Fitting a minibinder to a bacterial response regulator

The binder covers a patch formed by one helix of the target and several nearby loops, where aliphatic and aromatic side chains lie among acidic ones. The target is a response regulator from Pseudomonadota, and the binder is an 82-residue minibinder that meets it with two helices.

Target sequence: MTTDSLRDRRILIVEDEYLIAEYLQSELEDAGAVVAGMAANIDDALRLLENNPTLDAAILDVNLGGEMVFPLADQLLERGVPFIFTTGYDASSIPARYATAVRCEKPYNTEAMLNAIRRVIARRA

Starting binder: QRESREEQLRALAKRLRRLTEHFTEDAAEIAEELEELEEEEEDEEDEEEKEKKRRYLIAEFEFYYEIFVKNVRKVWRLVRRQ

Predicted starting complex, target first:
């Protein structure tokens, strides 16, 4: 496995904090990935999912300003799009159906985040 | 090209302003939470839980600060290239 595993991979970012979204976009692009879209809420994320038929992975913040991301995760699972969760201090319990999902607790660093994404992309193979 | 350079610099300046505004908002919210936490006196025998919250708020600030600095450094590198 190499850092090239993210080259040209199309990643969706779902995160309501502007600083974190900008950070994620910048680090993914530096690793060679394509940020296919960024959404701060579930409705916008669903629209991006409908308009982007070729996603390789997604980063899902579990709590989007009080709105839980799991309905979106269900849609991604149905489409076979792998994803990671990010969680904060107030993270709700992750449903049992996602017990084995890859997750990054905030604060995470770039290496941990990128490796988590690489892992879920590799599992799809 | 002079016009392309000016357009790029304006975009970079706007990006820096947005980063600064959002960091200020996030930092202020964390500061307010810390003030409220330290004003709680009831059931202070639960100091272990209070300390956990304090550590989390400090870590959250450090996270926002570190990613803010990374974002600003990237913008500044792009400015210097103009």

All structures and outcomes here are computed predictions, and none has been confirmed by experiment. Each variant is made from, and compared with, the best design so far, called the working design. Target residues are marked as such, and all others belong to the binder.

1. Does swapping Arg18 to Leu and Phe63 to Gln improve binding? Result: No, a large regression is predicted. Leu18 touches target Tyr18, as arginine does. But where Phe63 nestles among the target's Ile20, Lys106, Pro107 and Tyr108, Gln63 reaches only the proline. Losing a ring from this largely nonpolar site is the likelier cause.

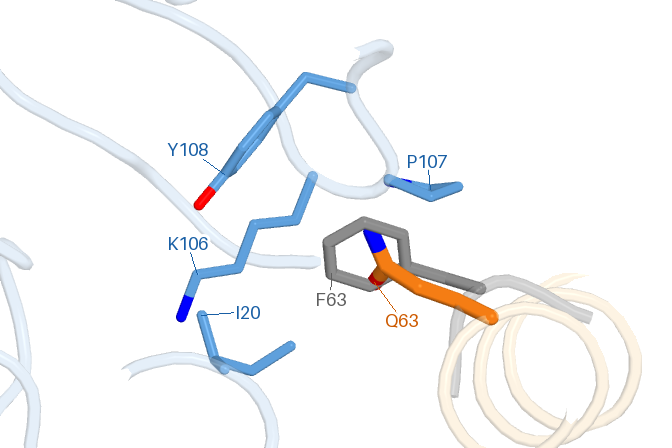
Phe63 to Gln beside target Ile20, Lys106, Pro107 and Tyr108, with the old side chain gray, the new one orange and target residues blue. Dashes in these pictures mark polar contacts in a single prediction; the text goes by what most predictions agree on, which may be fewer bonds.

2. Do Phe23 to Trp and Ile67 to Thr push affinity up or down? Result: Down, in the prediction. Trp23 keeps the contact with target Leu19. Ile67 spans the target's Leu19, Ile20 and Tyr23, whereas the smaller, more polar threonine meets only the tyrosine, probably leaving greasy surface poorly covered.

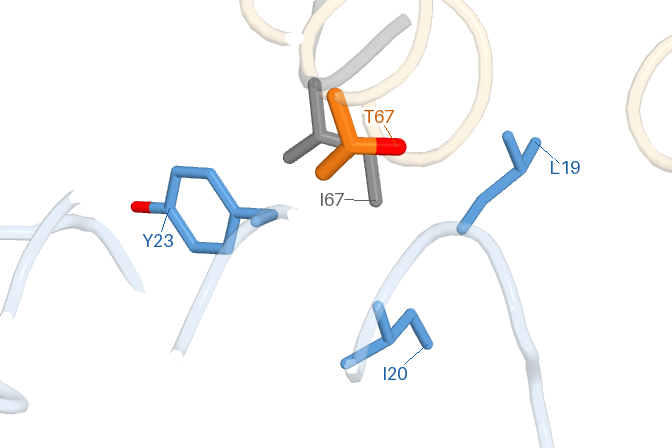
Ile67 to Thr with target Leu19, Ile20 and Tyr23.

3. In which direction do Leu19 to Tyr and Phe63 to Trp move binding? Result: Upward, as modelled. Tyr19 retains leucine's contacts with target Tyr18 and Glu22, adds target Leu19, and hydrogen-bonds to the glutamate. Trp63 keeps phenylalanine's neighbours and gains a hydrogen bond to the backbone of target Tyr108. Each combines a broad ring with a polar group, so either could help. Both enter the working design.

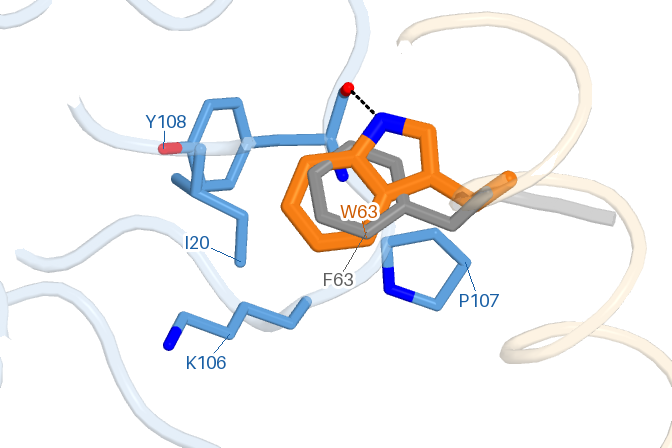
Phe63 to Trp with target Ile20, Lys106, Pro107 and Tyr108.

4. How do Ile67 to Val and Phe68 to Ile alter the interaction? Result: It is predicted to be greatly diminished. Val67 reaches the same target residues as isoleucine, though with one carbon fewer, while Ile68 loses phenylalanine's contact with target Leu19. Together they may leave too little bulk against the target helix.

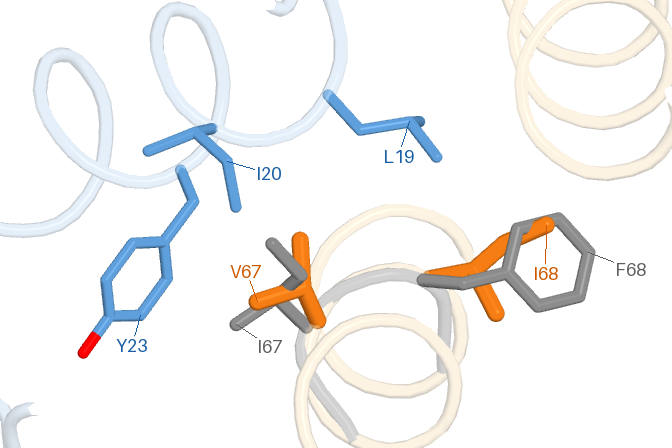
Ile67 to Val and Phe68 to Ile with target Leu19, Ile20 and Tyr23.

5. Does binding get worse or better with Tyr19 to Phe and Ile67 to Phe? Result: Much worse, by prediction. Phe19 keeps tyrosine's neighbours but lacks the hydroxyl that bonds to target Glu22. Phe67 stays against target Ile20 and Tyr23 but loses target Leu19. The missing bond, an ill-fitting ring or both could be responsible.

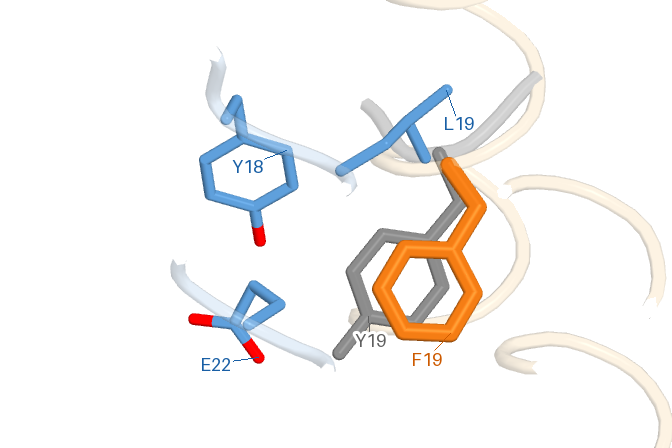
Tyr19 to Phe with target Tyr18, Leu19 and Glu22.

6. Is the variant with Tyr64 to Leu and Ile67 to Arg an improvement? Result: No, predicted binding falls steeply. Leu64 gives up tyrosine's contact with target Ile20 and only grazes target Leu19. Arg67 keeps target Tyr23 but abandons both of those aliphatic residues, which would offer its charge no partner.

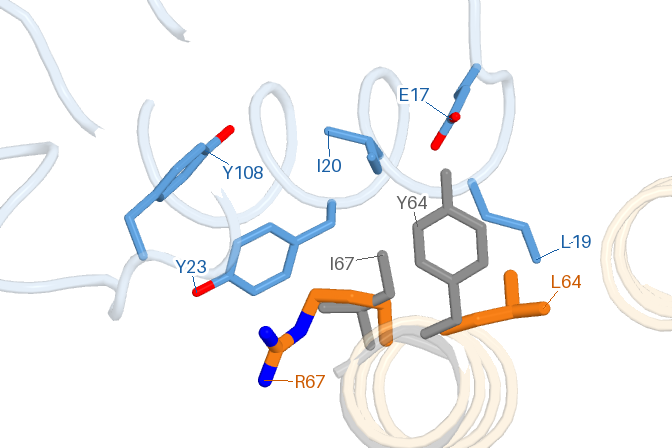
Ile67 to Arg and Tyr64 to Leu with target Glu17, Leu19, Ile20, Tyr23 and Tyr108.

7. Would you expect Tyr56 to Lys and Lys70 to Asn to raise or lower affinity? Result: They lower the computed affinity. Tyr56 rests against target Tyr89, which Lys56 hardly reaches, and Glu49 and Lys53 also lose hold of that ring. Asn70 has no steady contact, but Lys70 has only faint ones, so the loosened grip on the loop seems more important.

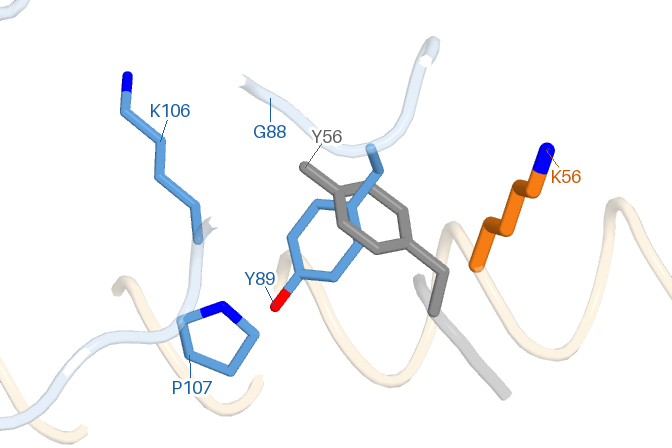
Tyr56 to Lys with target Gly88, Tyr89, Lys106 and Pro107.

8. Which way do Arg18 to Met and Asn71 to Phe push binding? Result: Downward, in the model. Met18 preserves the contact with target Tyr18. Asn71 hydrogen-bonds to the backbone of target Leu19, while Phe71 finds no lasting partner, and Phe68 also loses that leucine. The ring apparently offers nothing in exchange for the bond.

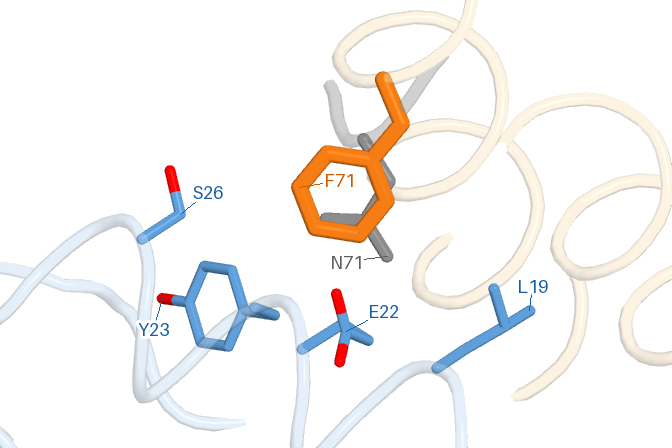
Asn71 to Phe with target Leu19, Glu22, Tyr23 and Ser26.

9. What do Tyr64 to Phe and Ile67 to Met do to the interaction? Result: They are predicted to weaken it. Phe64 adds target Glu17 and Leu19 to its contact with target Ile20, while Met67 loses that same leucine. Flexible methionine may fit less snugly than branched isoleucine, and wider contact at 64 does not rescue the pair.

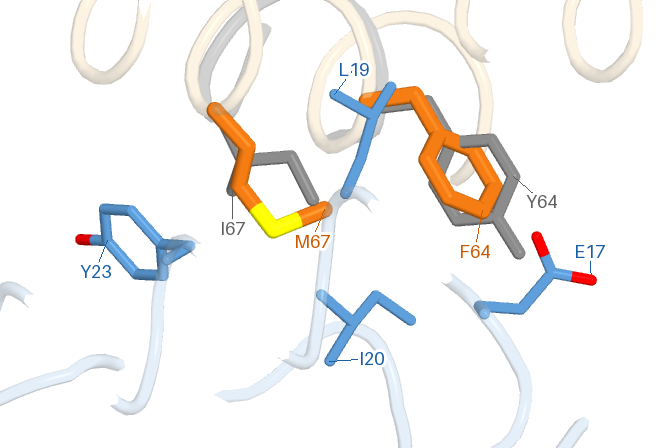
Ile67 to Met and Tyr64 to Phe with target Glu17, Leu19, Ile20 and Tyr23.

10. Is binding better or worse with Asp26 to Asn and Glu49 to Gln? Result: Most likely neither, as the prediction hardly moves. Asn26 removes a negative charge close to target Glu17, while Gln49 gives up a hydrogen bond to target Tyr89. The effects may cancel, or both may be small. The working design stays as it is.

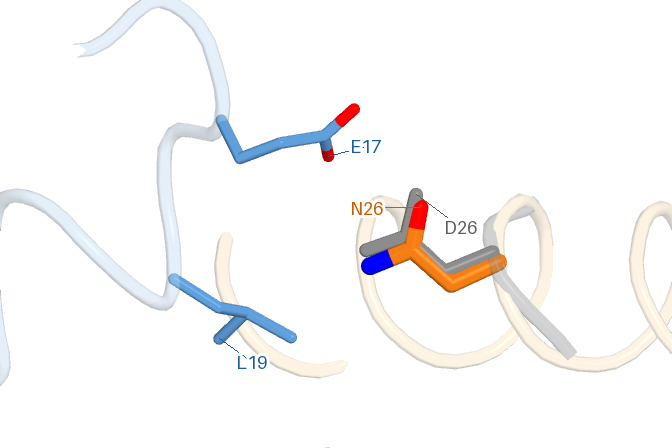
Asp26 to Asn with target Glu17 and Leu19.

11. Do Phe23 to Gln and Asp26 to Pro make an improvement? Result: No, the modelled regression is large. Gln23 still touches target Leu19, but replaces a nonpolar ring with a polar amide. Pro26 removes the charge near target Glu17, yet proline lacks the backbone hydrogen a helix needs and may distort the binder's first helix.

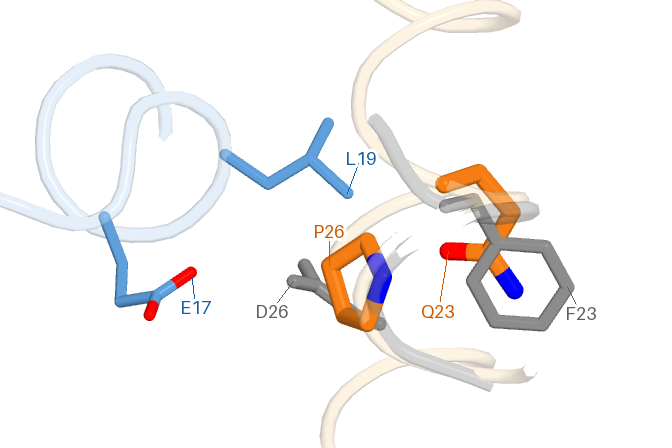
Asp26 to Pro and Phe23 to Gln with target Glu17 and Leu19.

12. Does affinity go up or down with Ala59 to Gly and Tyr64 to Trp? Result: Far down, by prediction. Gly59 loses alanine's light touch on target Pro107. Trp64 extends from target Ile20 to target Glu17 and Leu19, while Phe68 loses that leucine and Glu49 its bond to target Tyr89. The big ring may crowd its neighbours, and glycine may loosen the second helix.

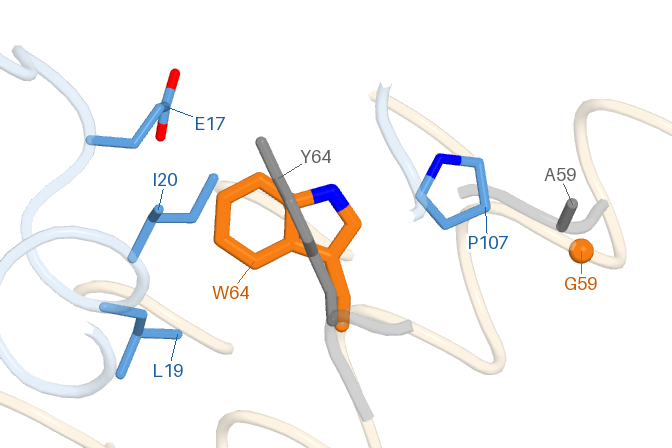
Tyr64 to Trp and Ala59 to Gly with target Glu17, Leu19, Ile20 and Pro107.

13. In which direction do Glu60 to Tyr and Lys70 to His push binding? Result: Upward, as computed. Glu60 has no steady contact, whereas Tyr60 lies against target Lys106. His70 replaces lysine's glancing contacts by leaning on target Tyr23 and hydrogen-bonding to target Ser26. Both swaps plausibly put underused positions to work, and both join the working design.

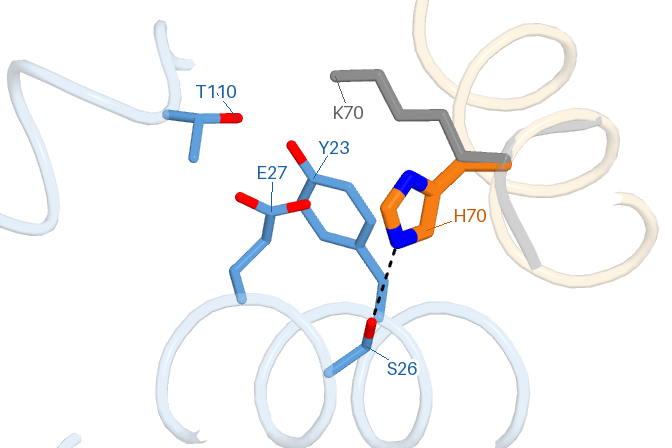
Lys70 to His with target Tyr23, Ser26, Glu27 and Thr110.

14. How do Lys53 to Ile and Asn71 to Trp change the interaction? Result: It is sharply diminished in the model. Ile53 keeps the contact with target Tyr89. Trp71 trades the backbone bond to target Leu19 for a spread across target Glu22, Tyr23 and Ser26. Meanwhile Arg15 and Tyr19 both lose that glutamate, suggesting that tryptophan displaces useful partners.

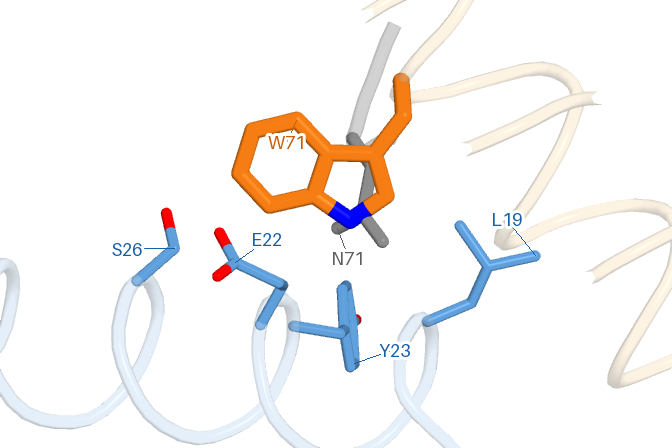
Asn71 to Trp with target Leu19, Glu22, Tyr23 and Ser26.

15. Does binding get better or worse with Tyr19 to Ala and His22 to Trp? Result: Much worse, the model predicts. Trp22 touches target Tyr18 and Leu19, just as histidine does. Ala19 only brushes target Leu19, losing target Tyr18 and the bond to target Glu22. The gap left by tyrosine is the most evident explanation.

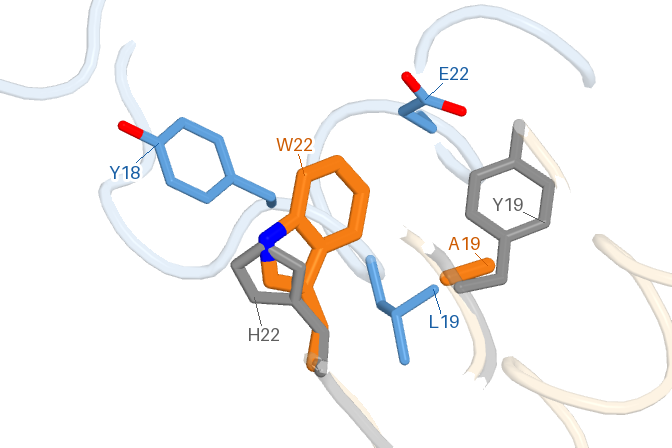
His22 to Trp and Tyr19 to Ala with target Tyr18, Leu19 and Glu22.

16. Do Tyr64 to Leu and Asn71 to Leu improve binding? Result: Yes, an improvement is predicted. Leu64 keeps target Ile20 but loses target Leu19, and Tyr60 now reaches that isoleucine too. Leu71 exchanges asparagine's backbone bond and its contact with target Tyr23 for contact with target Glu22, which loses its salt bridge to Arg15. These contacts do not clearly explain the gain. Leu64 also appears in variant 6, so Arg67 or the different surroundings may account for that loss. Both leucines enter the working design.

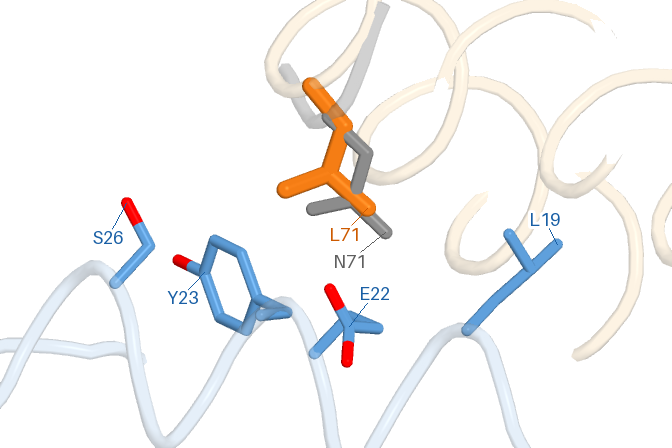
Asn71 to Leu with target Leu19, Glu22, Tyr23 and Ser26.

17. Do Arg18 to Phe and Ile67 to Thr send affinity up or down? Result: Down, as modelled. Thr67 keeps target Leu19 and Tyr23 but offers them less nonpolar surface. Phe18 adds target Glu22 to its contact with target Tyr18, while Tyr19 loses both that tyrosine and its bond to the glutamate. The new ring may be competing with Tyr19.

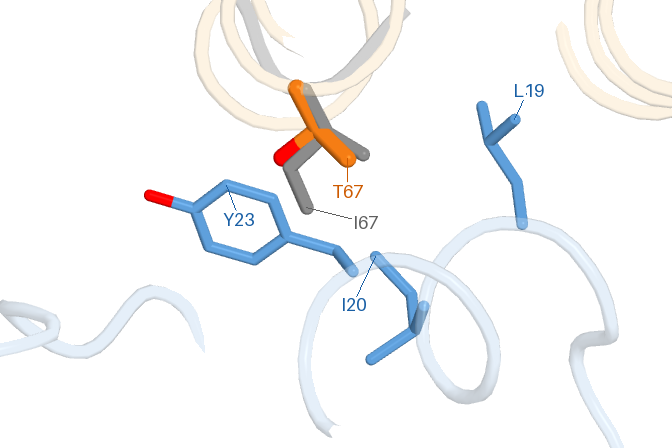
Ile67 to Thr with target Leu19, Ile20 and Tyr23.

18. Which way do Glu45 to Ile and Tyr56 to Trp move binding? Result: Nowhere; the prediction stays about level. Position 45 makes no steady contact either way. Trp56 covers target Gly88 and Tyr89 as tyrosine does, with its backbone hydrogen bond moving from target Tyr89 to target Lys106. This looks like an even trade, and neither swap is kept.

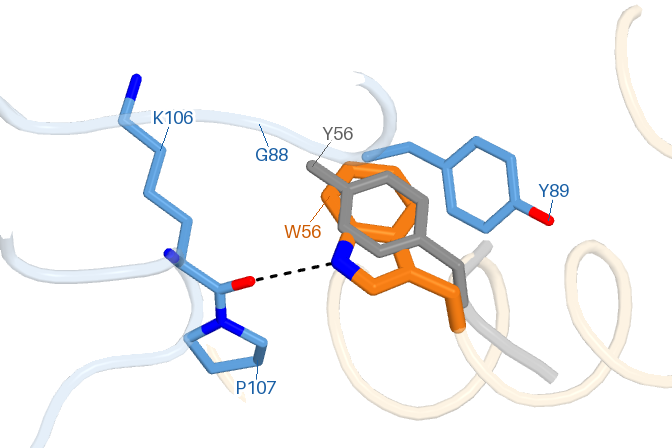
Tyr56 to Trp with target Gly88, Tyr89, Lys106 and Pro107.

19. How do Lys53 to Arg and Tyr56 to Trp alter the interaction? Result: They leave it essentially unaltered in the prediction. Arg53 still lies against target Tyr89, though without Lys53's backbone hydrogen bond, and Trp56 again bonds to the backbone of target Lys106. The loop seems to accept either ring, and the working design stands.

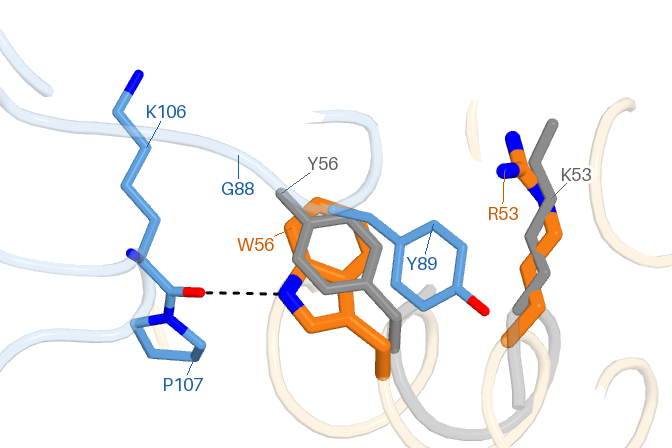
Tyr56 to Trp and Lys53 to Arg with target Gly88, Tyr89, Lys106 and Pro107.

The best design overall is variant 16, carrying Tyr19, Tyr60, Trp63, Leu64, His70 and Leu71. Its interface is confidently modelled, and it is predicted to bind far better than the starting binder.

Final binder: QRESREEQLRALAKRLRRYTEHFTEDAAEIAEELEELEEEEEDEEDEEEKEKKRRYLIAYFEWLYEIFVHLVRKVWRLVRRQ

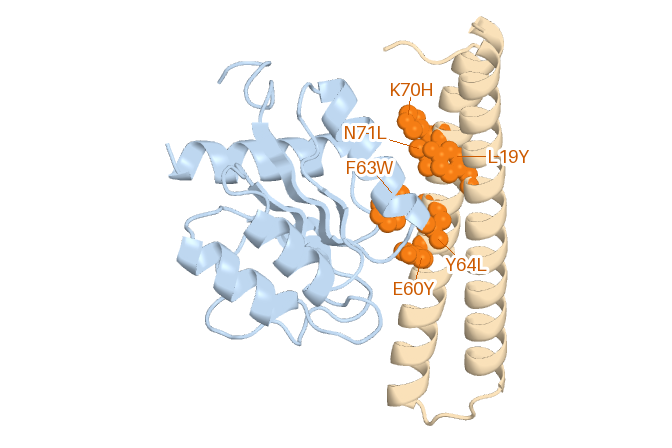
The final complex, with the target pale blue, the binder pale orange and side chains that differ from the start as orange spheres.

What does this target want from a binder? Because the swaps come in pairs, single-position lessons are inferences. The predictions favor aromatic side chains that can also hydrogen-bond: Trp63 among target Ile20 and residues 106 to 108, Tyr19 beside target Tyr18 and Glu22, and tyrosine or tryptophan at 56 against target Gly88 and Tyr89. Over the nonpolar patch of target Leu19, Ile20 and Tyr23, they favor Ile67, since every variant replacing it fares worse, with Tyr60 and Leu64 nearby. Along the polar edge, the final model has Leu71 against target Glu22, His70 now bonding to target Glu27, and Lys74 engaging target Ser26 and Asp30.

The predictions argue against small, polar or charged replacements at the main nonpolar contacts, bulky rings at 71, and probably proline or glycine within the helices. They favor a side chain that fits without displacing its neighbours over one that simply touches more of the target.